# Designing a minibinder against a STAS domain-containing protein

The target is a STAS domain-containing protein from Rhodospirillales.

Target sequence: MDYAFTTIEGCDGILLSGRCTYEDGTRFHDMLRDWDFAASPKVPIDLRFVTFIDSAAIGMMFILANRCREAGGHIIASGAAPHILRALRRAALDRYMEFR

Starting binder sequence: NKNEKEFEKVFELAVKFHKIIKKSGKGDKKAIKKLEKLIKKLKKMKKENSDPLVKAAMEFVYDHIIDVLDSN

This is the structural model for those sequences.
């Protein structure tokens, strides 16, 4: 899993790419540490280049959603391929973040 | 940050789950025992936490482990 902080529709946001798996915990925690949740109440996340997600990576999405909620904000996740979107919806993450 | 601690525990259990299934084949009795231990731990954690987001994360991992156990 790779991440980049970039501009998404005029806001600072996060681009995720590649395979998001149980092996990516360190990189995910680096991303959480480096992102300034207090500076942006909305967190746009681009999922167009995510090719695979496992249940540990879903757990990482819950941690991200909690961090955003604690800062008074929310996540807008966009561009997920159908199989990625199905996994996220099966986990009920659509109750805690917006999917476009 | 009480809930963050619980989310990290759920993440760690999901990592353990994936490591077990990566190393095991279908019908591996040792792997089944390990998965049953994870189920017990998740059930206990779920009873002890009332936050809806933490419970959703626990439910997701629980359901995945059950799916694997039912297919063996």
């Amino acid at each position: 899993m790779d991440y980049a902080f970039t501009t998404i529709e005029g806001c600072d946001g996060i681009l995720l790419s590649g395979r998001c798996t149980y092996e990516d915990g360190t990189r995910f925690h680096d991303m959480l540490r480096d992102w300034d949740f207090a500076a942006s109440p909305k967190v746009p996340i681009d999922l167009r280049f995510v090719t695979f997600i496992d249940s540990a990576a879903i757990g990482m999405m819950f941690i991200l959603a909690n961090r955003c909620r604690e800062a008074g904000g929310h996540i807008i996740a966009s561009g997920a391929a159908p199989h990625i979107l199905r996994a996220l919806r099966r986990a009920a993450l659509d109750r805690y973040m917006e999917f476009r | 940050n009480k809930n963050e601690k619980e989310f990290e525990k759920v993440f760690e259990l999901a990592v353990k789950f994936h490591k077990i299934i990566k190393k095991s084949g279908k019908g591996d009795k040792k792997a089944i025992k390990k998965l049953e231990k994870l189920i017990k731990k998740l059930k206990k954690m779920k009873k002890e936490n009332s936050d809806p987001l933490v419970k959703a994360a626990m439910e997701f991992v629980y359901d995945h482990i059950i799916d694997v156990l039912d297919s063996n």

Every structure and binding effect described here is predicted by computation, and none is measured.

## The binder's first and third helices

What happens on mutating the binder's histidine 18 to leucine and leucine 53 to isoleucine?

The variant underperforms the starting design in silico and cannot be placed reliably on the target. Leucine cannot reproduce His18's hydrogen bonds to target Ser55, and isoleucine may fit poorly where Leu53 meets target Phe62 and Tyr96. The start remains the working design.

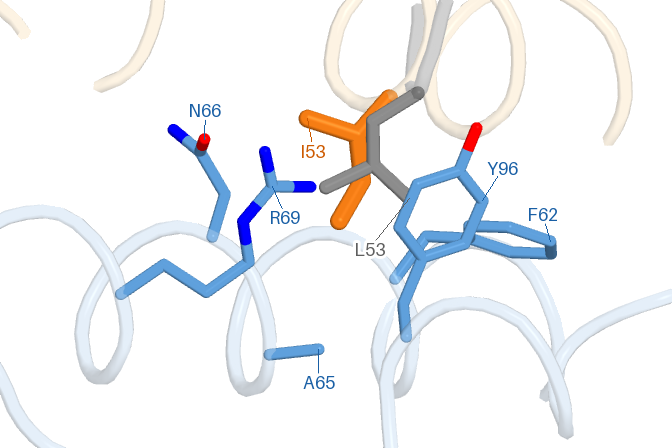
Leucine 53 (gray) to isoleucine (orange), with target residues including Phe62 and Tyr96 in blue. The close-ups each come from a single predicted structure, whose polar contacts are dashed; some don't hold up in repeat predictions, and the text doesn't count them.

How about histidine 18 to serine with phenylalanine 60 to tyrosine?

This pair also underperforms, leaving the binding geometry uncertain. Serine may be too short to reach target Ser55, while tyrosine adds a hydroxyl where Phe60 lies against target Ile58 and Ala91.

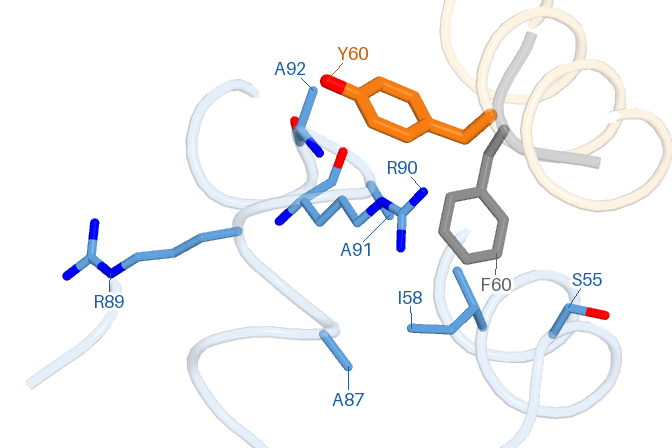
Phenylalanine 60 to tyrosine, overlaid on the earlier pose near target Ile58, Arg90 and Ala91.

What comes of asparagine 3 to aspartate, phenylalanine 7 to threonine and aspartate 67 to asparagine?

In silico, the variant underperforms by a wide margin, and no dependable complex emerges. Asn3 hardly contacts the target, so likelier causes are shrinking Phe7, which covers target Phe62 and Ile63, and removing the charge that pairs Asp67 with target Arg90.

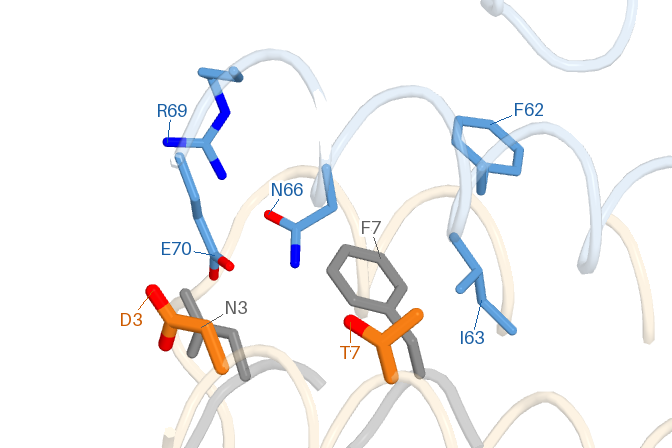
Phenylalanine 7 to threonine and asparagine 3 to aspartate, near target Phe62, Ile63 and Asn66.

## The target helix bearing Phe62 and Ile63

What if phenylalanine 7 goes to aspartate, phenylalanine 11 to leucine and the binder's alanine 56 to serine?

This variant outperforms in silico and becomes the working design. Asp7 gives up target Phe62 but forms a hydrogen bond to target Asn66 and a salt bridge to Arg67. Leu11 keeps target Ala56 and Met60, trading Gly25 and His29 for Ile63. In helix 3, Ser56 adds a hydrogen bond to target Tyr96, while Asp67 loses its salt bridge. No single mutation can take the credit.

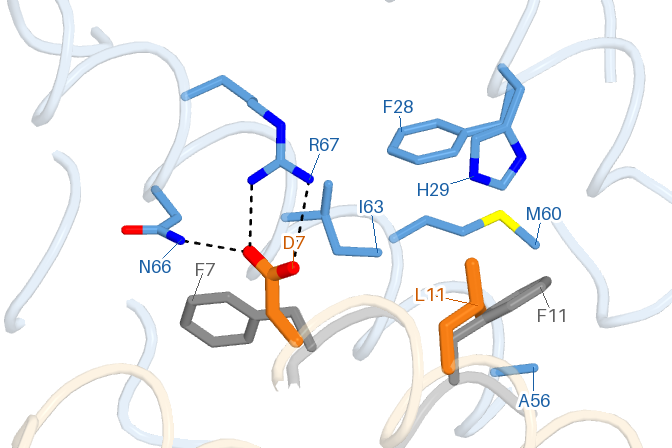
Phenylalanine 11 to leucine and phenylalanine 7 to aspartate, near target Met60, Ile63 and Arg67.

How does aspartate 7 to leucine fare alone?

It greatly outperforms the working design in silico and is carried forward. Leu7 regains target Phe62 and rests against Ile63 and Asn66, although binder positions 7 and 8 lose their salt bridges to target Arg67. Covering this largely nonpolar patch appears to be worth more than those charge pairs.

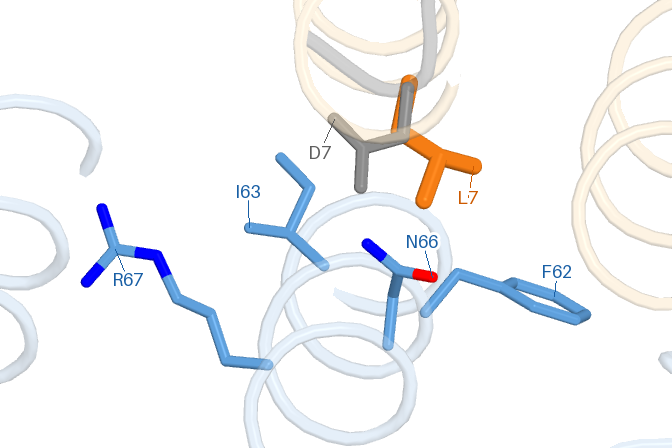
Aspartate 7 to leucine, with target Phe62, Ile63, Asn66 and Arg67.

And leucine 7 to alanine, leucine 11 to glutamate and phenylalanine 60 to tyrosine?

Together they underperform heavily. Ala7 only grazes target Ile63. Glu11 takes over binder Glu8's hydrogen bond to target His29, but puts a charge against target Met60 and Ile63. Tyr60 keeps the old contacts and adds target Arg90, so poorer hydrophobic packing by helix 1 is the likelier cause.

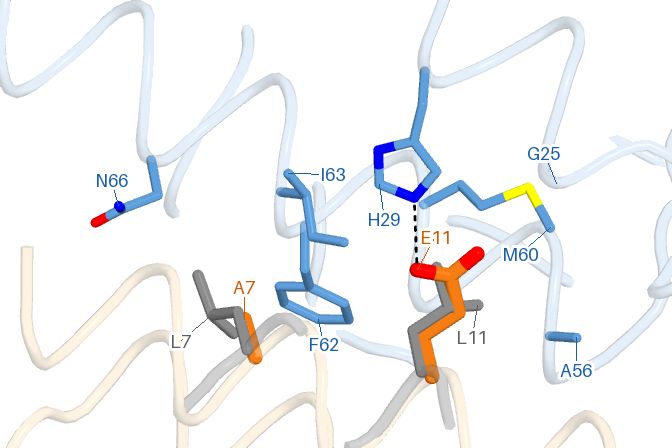
Leucine 11 to glutamate and leucine 7 to alanine, near target His29, Met60 and Ile63.

## Around the target's Tyr96, Tyr22 and Ser55

What follows from proline 52 to tyrosine and leucine 53 to glutamate?

The variant underperforms severely in silico, with no trustworthy placement. Pro52 contacts target Tyr96 through a backbone hydrogen bond, whereas Leu53 nestles among target Phe62, Ala65 and Tyr96. Burying a carboxylate there is probably costly, though the bulky Tyr52 may contribute.

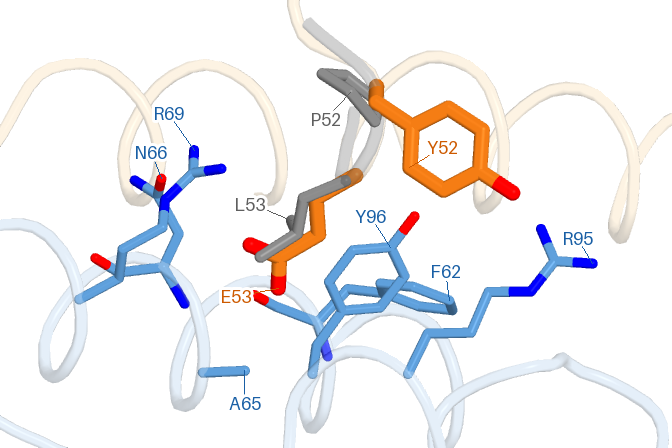
Leucine 53 to glutamate and proline 52 to tyrosine, overlaid on the earlier pose near target Phe62, Arg69 and Tyr96.

What does valine 15 to serine do?

It performs about level with the working design and is not kept. Val15 leans on target Tyr22, which serine only brushes, suggesting that this contact contributes little.

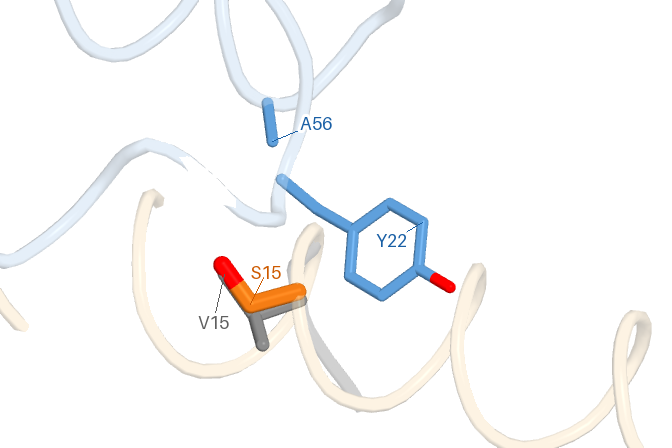
Valine 15 to serine, with target Tyr22 and Ala56.

How about proline 52 to aspartate with histidine 64 to valine?

The pair outperforms in silico, and both mutations join the working design. Asp52 keeps the backbone hydrogen bond to target Tyr96 and adds further hydrogen bonding to that residue. Val64 still touches target Ser55, without histidine's hydrogen bond, and Phe60 gains contact with target Arg90. Firmer anchoring at target Tyr96 is plausible, but neither mutation is tested alone.

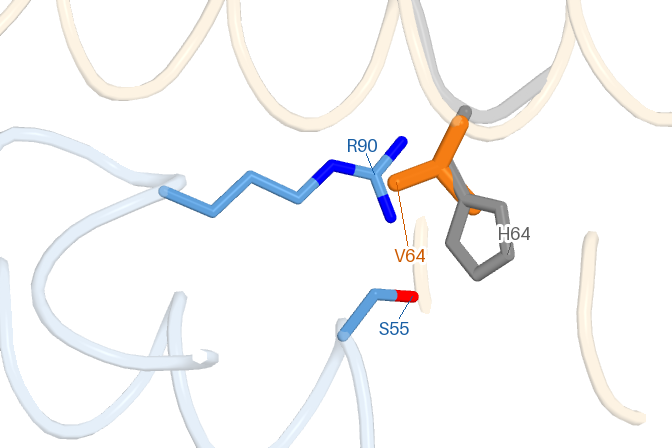
Histidine 64 to valine, with target Ser55 and Arg90.

What if valine 15 to serine accompanies histidine 18 to glutamate and lysine 19 to arginine?

The result is roughly a tie in silico, so the working design stands. Glu18 preserves the hydrogen bonds to target Ser55, despite sitting near the negative target Asp54. Arg19 stays on target Tyr22 as Ser15 withdraws. Given the earlier leucine and serine variants, position 18 may need hydrogen bonding and reach more than a ring.

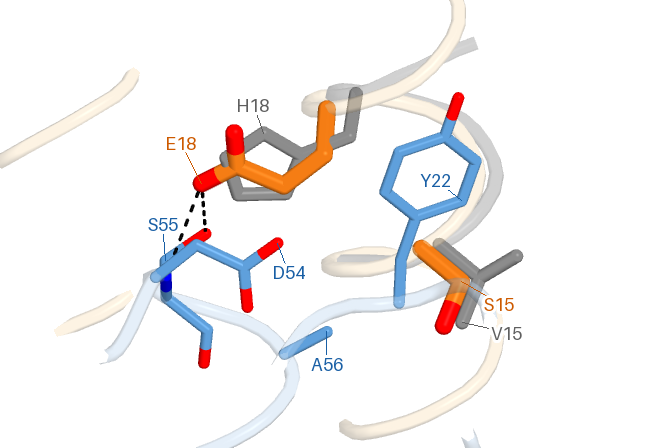
Histidine 18 to glutamate and valine 15 to serine, near target Tyr22, Asp54 and Ser55.

How do aspartate 52 to histidine, serine 56 to proline and valine 64 to alanine fare?

They underperform the working design. Positions 52 and 56 lose their side-chain hydrogen bonds to target Tyr96, Ala64 scarcely reaches target Ser55, and Phe60 and Asp67 disengage from target Arg90. Proline may also distort helix 3.

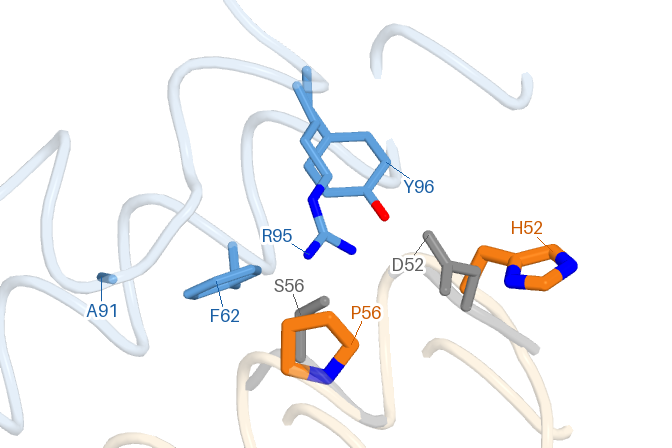
Serine 56 to proline and aspartate 52 to histidine, near target Phe62 and Tyr96.

## Across the target's helical face and adjoining loops

What comes of glutamate 4 to asparagine, leucine 7 to phenylalanine and alanine 57 to phenylalanine?

In silico, this combination underperforms markedly. Asn4 replaces a salt bridge to target Arg67 with a hydrogen bond to Asn66. Phe7 meets the same residues as leucine, and Phe57 touches target Gly59 as well as Phe62. Crowding by the rings or the lost charge pair could be responsible, but the contacts do not settle which.

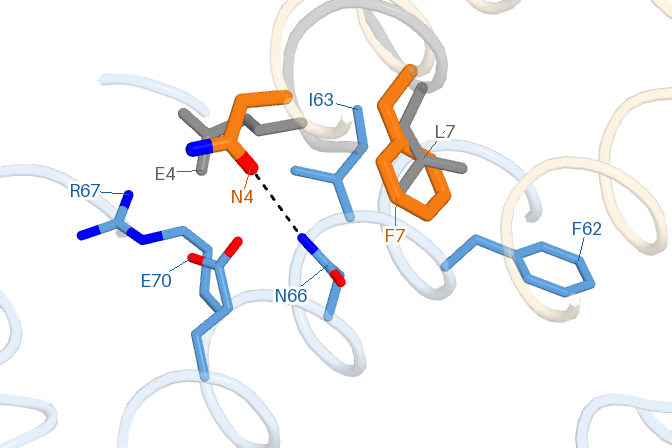
Leucine 7 to phenylalanine and glutamate 4 to asparagine, near target Phe62, Asn66 and Arg67.

And phenylalanine 17 to tryptophan with lysine 22 to valine?

This variant underperforms. Trp17 hydrogen-bonds to target Ser55, which Phe17 hardly reaches, but His18 loses its bond to that residue's backbone. Val22 also forfeits lysine's salt bridge to target Glu23. These losses may outweigh the new bond.

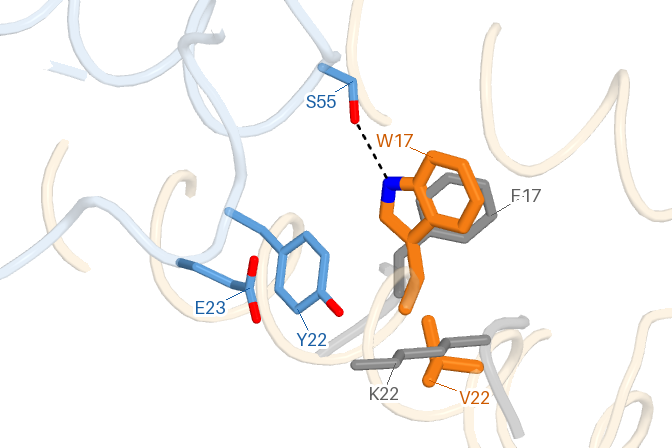
Lysine 22 to valine and phenylalanine 17 to tryptophan, with target Tyr22, Glu23 and Ser55.

What does phenylalanine 60 to tyrosine do by itself?

It about matches the working design in silico, and phenylalanine stays. Either ring lies against target Ser55, Ile58, Arg90 and Ala91. The earlier Tyr60 variants therefore probably suffer from their other mutations.

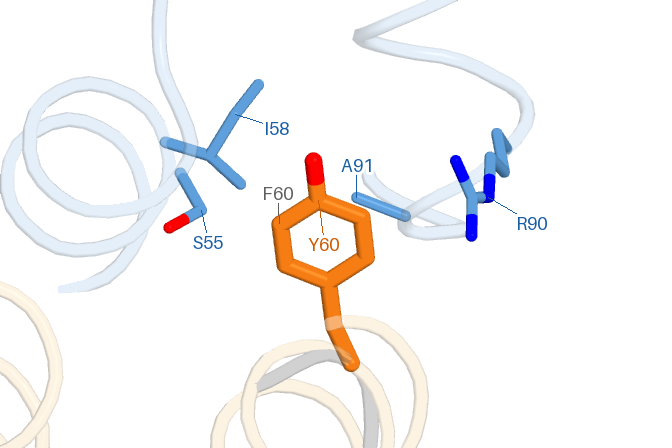
Phenylalanine 60 to tyrosine, with target Ser55, Ile58, Arg90 and Ala91.

How about asparagine 1 to lysine with phenylalanine 60 to aspartate?

The pair underperforms by a large margin, and its position on the target is unresolved. Aspartate replaces a broad ring with a small charge beside the nonpolar target Ile58 and Ala91, a likely penalty. Lys1 may also disturb the hydrogen bond that Asn1 makes to target Glu70.

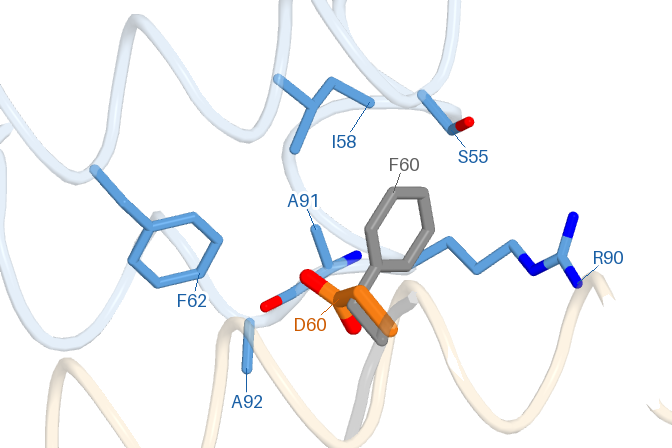
Phenylalanine 60 to aspartate, overlaid on the earlier pose near target Ile58, Arg90 and Ala91.

What follows from glutamate 8 to valine and phenylalanine 17 to leucine?

These mutations underperform in silico. Val8 loses glutamate's hydrogen bond to target His29 and most of its contact with Ile63. Position 17 stays peripheral either way, which points tentatively to position 8.

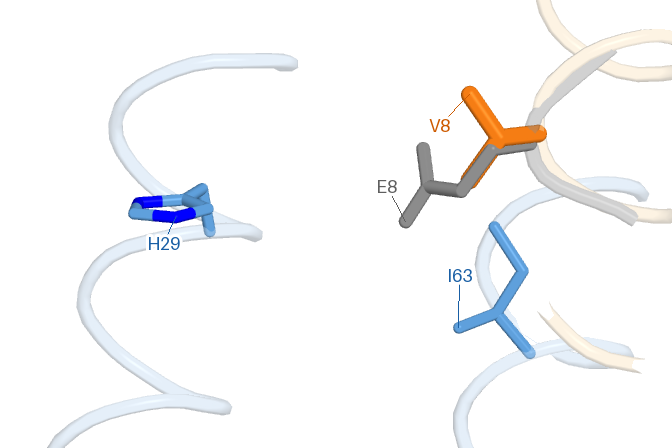
Glutamate 8 to valine, with target His29 and Ile63.

How does lysine 19 to arginine fare alone?

Performance in silico is essentially unchanged, and lysine stays. Both long, positive side chains rest on target Tyr22 and seem interchangeable.

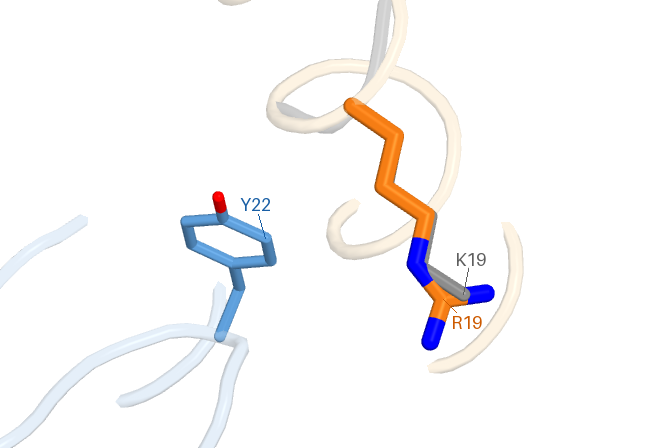
Lysine 19 to arginine, with target Tyr22.

## The whole interface

The best design combines phenylalanine 7 to leucine, phenylalanine 11 to leucine, proline 52 to aspartate, alanine 56 to serine and histidine 64 to valine. It far outperforms the start in silico, and its interface is predicted with confidence.

Final binder sequence: NKNEKELEKVLELAVKFHKIIKKSGKGDKKAIKKLEKLIKKLKKMKKENSDDLVKSAMEFVYDVIIDVLDSN

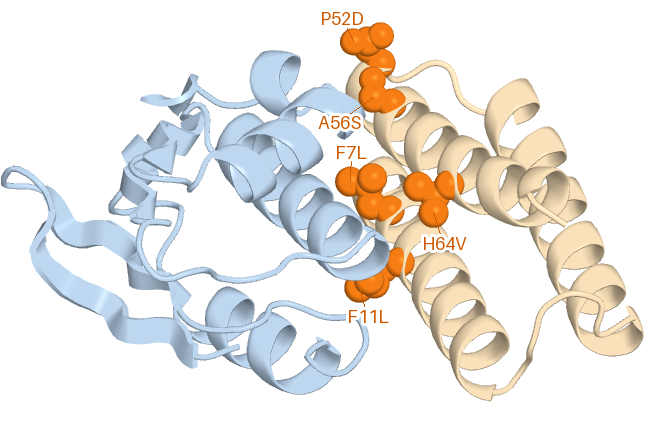
The final complex, with the target pale blue, the binder pale orange and side chains that differ from the start as orange spheres.

The predictions favor a hydrophobic core, with binder Leu7, Leu11 and Leu53 covering the target's Met60, Phe62 and Ile63, and phenylalanine or tyrosine at position 60 against target Ile58 and Ala91. Leucine over aspartate at position 7 is the only gain isolated by a single mutation; most other preferences are inferred from combinations.

Around that core, they favor matched polar partners: binder Asp52 and Ser56 for target Tyr96, Glu8 for target His29, and histidine or glutamate at position 18 for target Ser55. Binder Glu4, Lys22 and Asp67 complement the charges of target Arg67, Glu23 and Arg90, respectively, while positions 15 and 19 tolerate the changes tried. The predictions argue against very small or charged side chains in the core, added bulk around target Phe62, proline at binder position 56, and nonpolar replacements for binder Glu8, His18 or Lys22.